# Fitting a nanobody to a helical face of a RidA protein

The surface this nanobody covers is mostly helical and rich in alanine, with leucine, isoleucine and proline providing hydrophobic relief and a few charged side chains nearby. It belongs to a RidA family protein from an unclassified Streptomyces.

Target sequence: MSDRITRINPRGLHETPGYHHITVVEAGRTAYLAGQCPLDEAGTVVGRGDHAAQAARVAANSLIALAAVGARPEDVVRSVIYVVSERTPVLSAVWKAFNASPLGPAFSTASTLLGVAQLGFTGQLVELDLTVALPA

Starting nanobody: QVQLQESGGGLVQAGGSLRLSCAVSGITVSKLFMYWYRQAPGKQRELVAIILPEGRTGYADSAKGRFTISRDNTKNTVYLQMDNLKPEDTAVYYCNAFYSRKYYWGQGTQVTVSS

Predicted complex (target, then binder):
Amino acid sequence: MSDRITRINPRGLHETPGYHHITVVEAGRTAYLAGQCPLDEAGTVVGRGDHAAQAARVAANSLIALAAVGARPEDVVRSVIYVVSERTPVLSAVWKAFNASPLGPAFSTASTLLGVAQLGFTGQLVELDLTVALPA
Amino acid sequence: QVQLQESGGGLVQAGGSLRLSCAVSGITVSKLFMYWYRQAPGKQRELVAIILPEGRTGYADSAKGRFTISRDNTKNTVYLQMDNLKPEDTAVYYCNAFYSRKYYWGQGTQVTVSS
Repeated sequence: MSDRITRINPRGLHETPGYHHITVVEAGRTAYLAGQCPLDEAGTVVGRGDHAAQAARVAANSLIALAAVGARPEDVVRSVIYVVSERTPVLSAVWKAFNASPLGPAFSTASTLLGVAQLGFTGQLVELDLTVALPA
Repeated sequence: QVQLQESGGGLVQAGGSLRLSCAVSGITVSKLFMYWYRQAPGKQRELVAIILPEGRTGYADSAKGRFTISRDNTKNTVYLQMDNLKPEDTAVYYCNAFYSRKYYWGQGTQVTVSS
């Protein structure tokens, strides 16, 4: 495990449900992944109307993207989760789905969870934006 | 209930090949997200390869060009073909599947690559 990445929860901030308040990264190569969408190889949204199915597809697509640059979920240093919903229980369910997936370690880092009105593909309910500290 | 059983592990000399199998019961294999993981002694478990329901695949950098994930829908089995094996490939290999909001794990099969 590289010492490039330090994760910090300082005193005086709330206890988190798994993420860290601060992630510090030493100099090195950084990969910025495009927002990962619940698309199949043909570019079609799968799992329409189903946040959990879309989260699973996004997690799998993200794992493929990480593998392409030689990275693991533990190398993620920033994650932003976009969820089409006005309801916090739906957001929480997507958070839990991502944490339970093989992508789960990616959410121990600095993380943001947002409800949004729409995403870019018709029928899309979930999107994931990852920043990665590439291994040496 | 979905169950996974790995087989095909063993001892092999460096440069050799093995094919691992993950036999799936309780669900049609083409409905699953399927993963191969491995864990060497004293190390964290790591992703090796993934195959999606539609057949799209992905590989860890350490596996690219040497390993191939595939499946046979008639035998309801997922395979990992491992070629040009190296001592650092020595690990317990696990198949893992996702279906209906739940992840399932096999018991693992040992691969040992001698120099």

All structures and effects of sequence changes here are computed, not measured. Residues are numbered sequentially along each chain, without an antibody numbering scheme. Each round makes replacements in the parent, the best design so far.

## F33Y/L52F/R101G/Y103S

Is binding weaker or stronger with F33Y/L52F/R101G/Y103S?

Stronger, by prediction, and this becomes the parent. In CDR1, Y33 keeps the ring's contacts with target A56, R57 and A60 and adds a hydrogen bond to R57. In CDR2, F52 rests against target R57, A60 and I64, which leucine only grazes.

In CDR3, G101 gives up arginine's contact with target A52, while S103 trades packing against target A100, S101 and P102 for a hydrogen bond to the A100 backbone. Binder F98 now reaches target A100 and S101, perhaps because smaller neighbours leave room, and binder R56 gains a salt bridge to target E41.

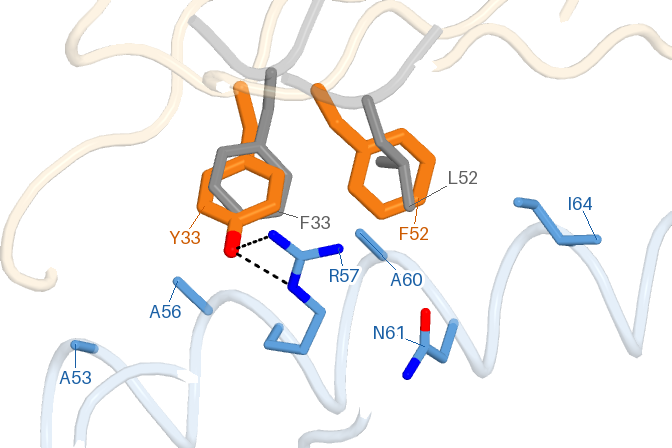
F33Y and L52F are shown with old side chains in gray, new ones in orange, and target residues including A56, R57, A60 and I64 in blue. These views use one predicted model apiece and draw its polar contacts as dashes; the text goes by what most predictions agree on, which may be fewer bonds.

## E54D/G101V/S103Y

Should E54D/G101V/S103Y be a priority when choosing binders to make?

No, predicted binding falls sharply, and the parent stays. The replacements alter binder E54, which pairs with target R57, and binder S103, which bonds to the target backbone. Branched valine may also restrict CDR3 where glycine leaves it flexible, but the variant has no reliable pose to inspect.

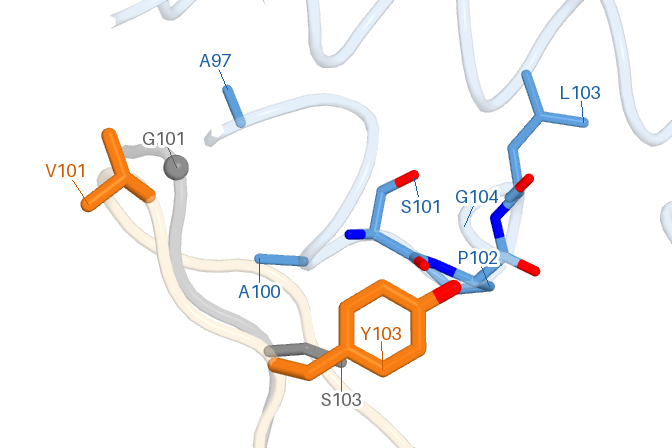
S103Y and G101V are laid onto the parent's pose beside target A97, A100, S101 and P102.

## Y33I/Y35V/I50L

Does Y33I/Y35V/I50L favour binding or disfavour it?

It heavily disfavours modelled binding and is dropped. In the parent, Y33 covers target A56, R57 and A60, Y35 meets target L63 and P102, and I50 meets target I64. The variant cannot be placed with confidence. Plausibly, short aliphatic side chains cannot cover the surface that the two CDR1 rings span.

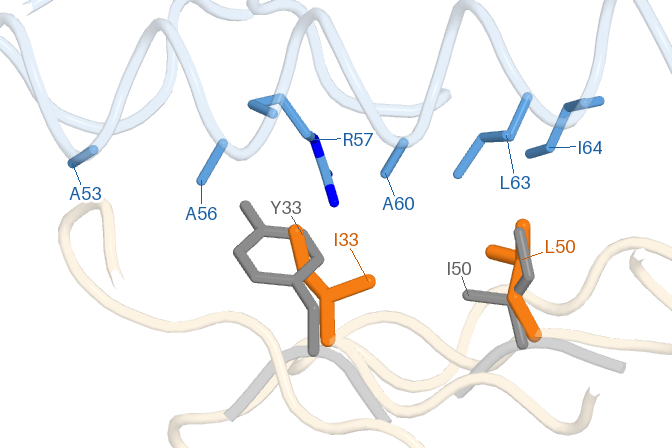
Y33I and I50L appear with target A56, R57, A60, L63 and I64.

## F52D/E54Y/N96W/S103V

Does F52D/E54Y/N96W/S103V lose or gain affinity relative to the parent?

It loses a great deal of predicted affinity, so the parent stands. Aspartate puts a charge where binder F52 meets hydrophobic target A60 and I64, tyrosine cannot keep the salt bridge to target R57, and valine lacks the hydroxyl of binder S103. Tryptophan adds bulk where binder N96 just brushes target P102. With no trustworthy pose, any of these could be responsible.

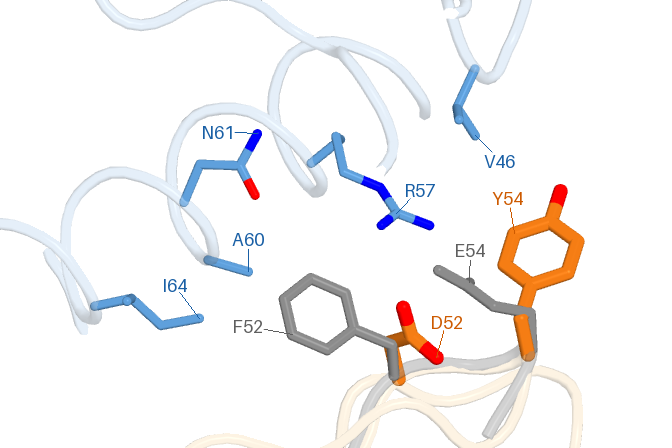
F52D and E54Y are overlaid on the parent's pose near target R57, A60 and I64.

## M34T/F98Y

Is M34T/F98Y better, worse or a tie?

Better in the prediction, and both replacements carry forward. Binder Y98 in CDR3 retains phenylalanine's packing against target A56, A100, S101 and P102 and adds a hydrogen bond to the backbone of target A97. Binder position 34 makes no lasting target contact before or after. The new hydroxyl is therefore the likelier cause, although it is not tested alone.

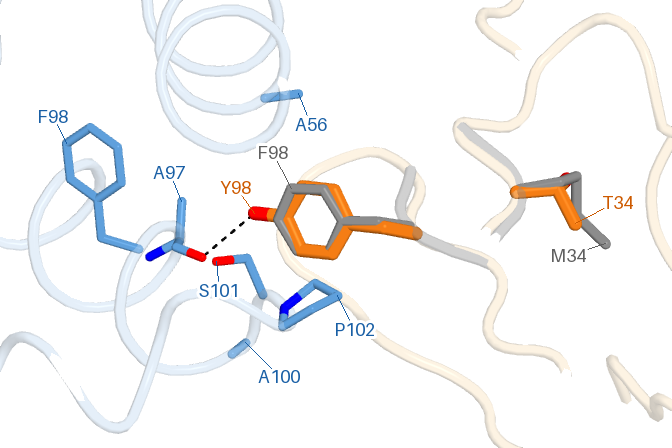
F98Y and M34T are shown with target A56, A97, A100, S101 and P102.

## E54D/G58A

Does E54D/G58A make a weaker or a stronger binder?

A stronger one, as computed, and it takes over as parent. In CDR2, A58 sets a methyl group against target I64, which glycine hardly reaches. Yet the shorter binder D54 loses the salt bridge to target R57, binder Y33 loses its hydrogen bond to that residue, and binder I50 and F52 lose contact with target A60. The new hydrophobic contact may help, but the contacts do not fully explain the gain.

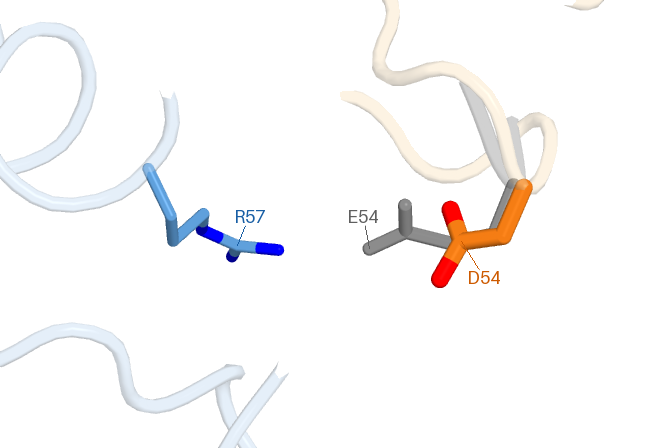
E54D is shown beside target R57.

## Y98F/G101S/S103N

Does Y98F/G101S/S103N deserve priority for making?

No, expected binding drops steeply, and the parent is kept. Binder F98 packs as tyrosine does but loses the bond to the backbone of target A97. Binder N103 leans on target P102 in place of serine's bond to the target A100 backbone. Binder S101 and F52 gain packing on target A97 and A60 respectively, while framework Y37 loses target P102. The added packing seems a poor exchange for the backbone hydrogen bonds.

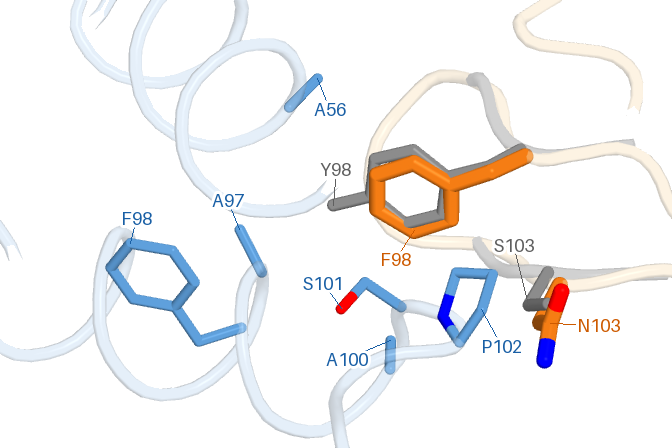
Y98F and S103N appear with target A97, A100, S101 and P102.

## Y33I/I50Y/F52Y/Y98Q

Is binding favoured or disfavoured by Y33I/I50Y/F52Y/Y98Q?

Strongly disfavoured, the prediction says, and nothing carries forward. The binder gives up both rings that meet target A56, while larger tyrosines replace the side chains touching target I64 and R57. Lost coverage and crowding are both possible, but no dependable pose emerges to distinguish them.

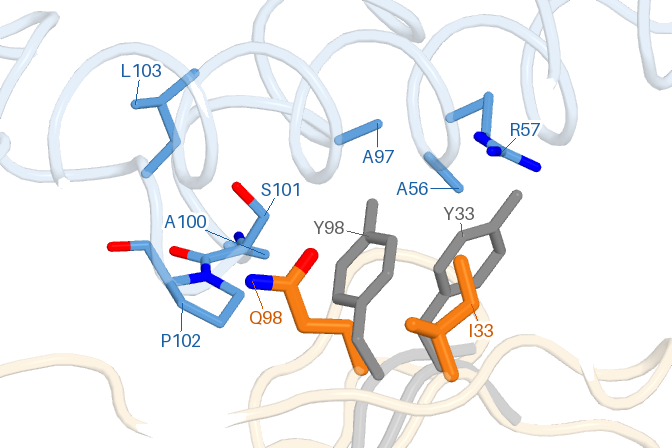
Y98Q and Y33I are laid onto the parent's pose near target A56, R57, A97 and A100.

## L32V/R56S/S100A

Is affinity lost or gained with L32V/R56S/S100A?

Predicted affinity is gained, making this the parent. Binder positions 32 and 100 have no persistent target contact in either form, and R56S removes what is by now only a glancing touch on target E41. Elsewhere, binder Y33 gains a hydrogen bond to the backbone of target R57, and binder Y35 reaches target A60. The benefit looks indirect, perhaps through a small resettling of CDR1.

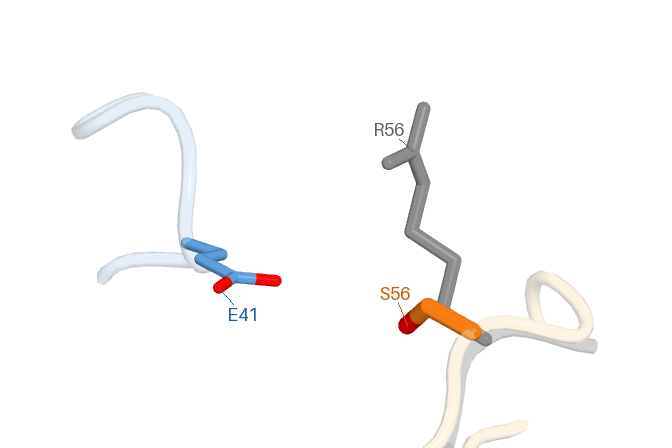
R56S is shown beside target E41.

## Y35V/K102R

Which describes Y35V/K102R: better, worse or tied?

Far worse, as modelled, so the parent remains. Binder Y35 spans target A60, L63 and P102, linking a helix to a loop, and valine is probably too short to do so. K102R keeps the charge at a binder position that only skims target A100. Suspicion thus falls on Y35V, though the variant's pose is too uncertain to confirm it.

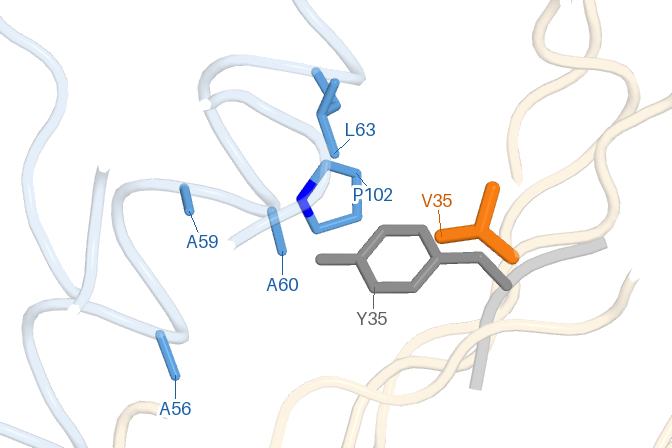
Y35V appears with target A56, A59, A60, L63 and P102.

## Y33R/Y35W/Y98W/G101N

Weaker or stronger: the binder with Y33R/Y35W/Y98W/G101N?

Much weaker by prediction, and it is set aside. The parent's Y33, Y35 and Y98 lie against the target's alanine-rich face, with Y33 and Y98 bonding to its backbone. Arginine may be repelled by target R57, and the tryptophans may be too bulky. Without a credible pose, neither idea can be checked.

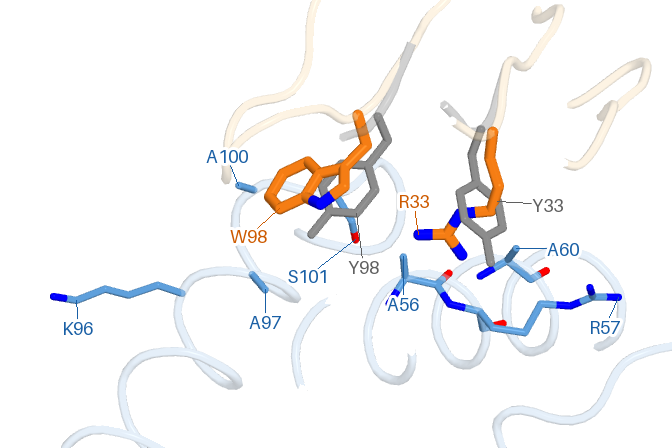
Y33R and Y98W are overlaid on the parent's pose beside target A56, R57, A60, A97 and A100.

## F52L/Y98F

Should F52L/Y98F move up the queue of binders to make?

No, computed binding falls, and the parent holds. Binder L52 still touches target R57, and binder F98 packs against target A97 but no longer bonds to its backbone. Binder Y33 also loses its backbone bond, and binder Y35 and L47 lose target A60 and L63 respectively. A new salt bridge from binder D54 to target R57 apparently cannot compensate.

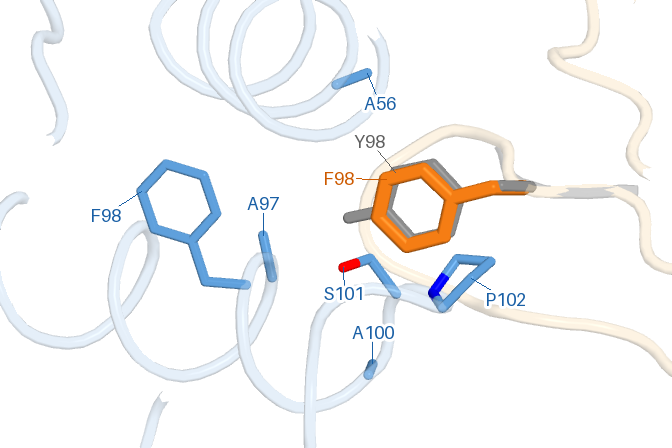
Y98F is shown with target A56, A97, A100, S101 and P102.

## Y33R/Y35M

Does Y33R/Y35M work for binding or against it?

Heavily against it in the prediction, leaving the parent unchanged. Flexible chains replace the CDR1 rings that cover target A56, R57, A60, L63 and P102, and no convincing pose is found. This again suggests a need for flat side chains here, and positive charge near target R57 may add to the cost.

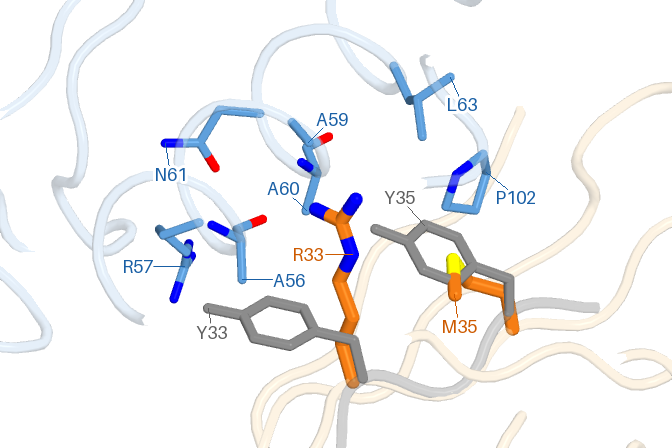
Y33R and Y35M are laid onto the parent's pose near target R57, A60, L63 and P102.

## I50F/F52L/Y98F/K102S

Relative to the parent, does I50F/F52L/Y98F/K102S gain affinity or lose it?

It loses modelled affinity and is not kept. Binder F50 extends from target I64 to A60 and L63, binder L52 adds target A60, and binder D54 pairs with target R57. However, binder F98 lacks the bond to target A97, binder S102 loses lysine's faint touch on target A100, and binder Y35 and Q44 lose target A60 and R72 respectively. Broader CDR2 packing does not seem to repay these losses.

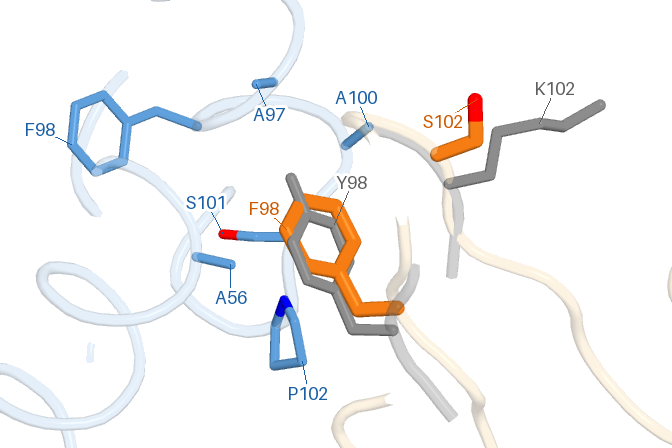
Y98F and K102S appear with target A97, A100, S101 and P102.

## Y33Q/F52I/Y98I

Better, worse or a tie for Y33Q/F52I/Y98I?

Far worse by prediction, and the parent is retained. The nanobody shifts: its Q33 meets target A53 and A56, its I52 moves from target R57 to V46 and A53, and its I98 keeps only target A100 and S101. Both tyrosines' backbone bonds vanish, and binder Y35 and I50 leave target L63 and I64. New contacts, including a bond from binder D54 to the backbone of target G47, appear insufficient, suggesting that the rings help hold the binder in register.

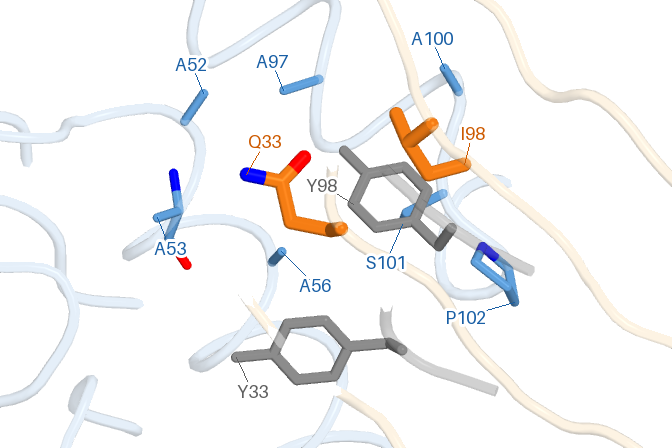
Y98I and Y33Q are shown with target A53, A56, A100 and S101.

## The design with L32V/F33Y/M34T/L52F/E54D/R56S/G58A/F98Y/S100A/R101G/Y103S

The best design is the parent established by L32V/R56S/S100A. It is predicted to bind far better than the start, with a confidently modelled interface.

Final sequence: QVQLQESGGGLVQAGGSLRLSCAVSGITVSKVYTYWYRQAPGKQRELVAIIFPDGSTAYADSAKGRFTISRDNTKNTVYLQMDNLKPEDTAVYYCNAYYAGKSYWGQGTQVTVSS

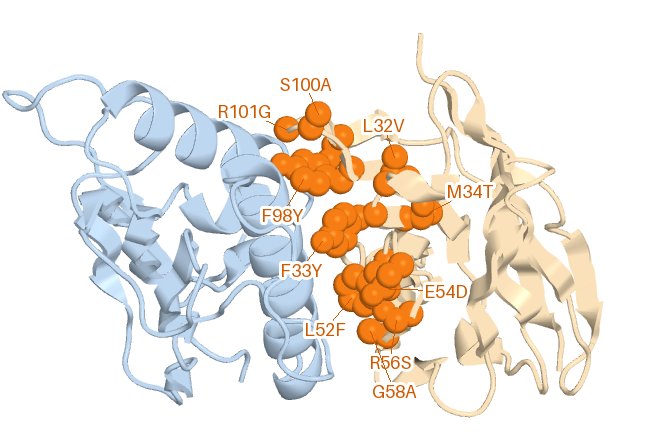
The whole final complex shows the target in pale blue and the binder in pale orange, with side chains that differ from the start as orange spheres.

## What this target wants

The predictions favour tyrosines at binder positions 33, 35 and 98. The target's small alanines probably let flat rings lie close and leave the backbone accessible. Binder Y33 bonds to the backbone of target R57, binder Y98 bonds to that of target A97, and binder Y35 bridges target A60, L63 and P102.

Around this core, they favour hydrophobic support: binder I50 and A58 on target I64, F52 on target R57, and framework L47 and Y37 on target L63 and P102. Small G101 and S103 suit CDR3, while a salt bridge to target R57 appears dispensable.

The predictions argue against exchanging the core tyrosines, even for other aromatics, replacing binder F52, or enlarging binder positions 101 and 103. Because the replacements always come in groups, these preferences are inferences, best supported where the same pattern recurs across rounds.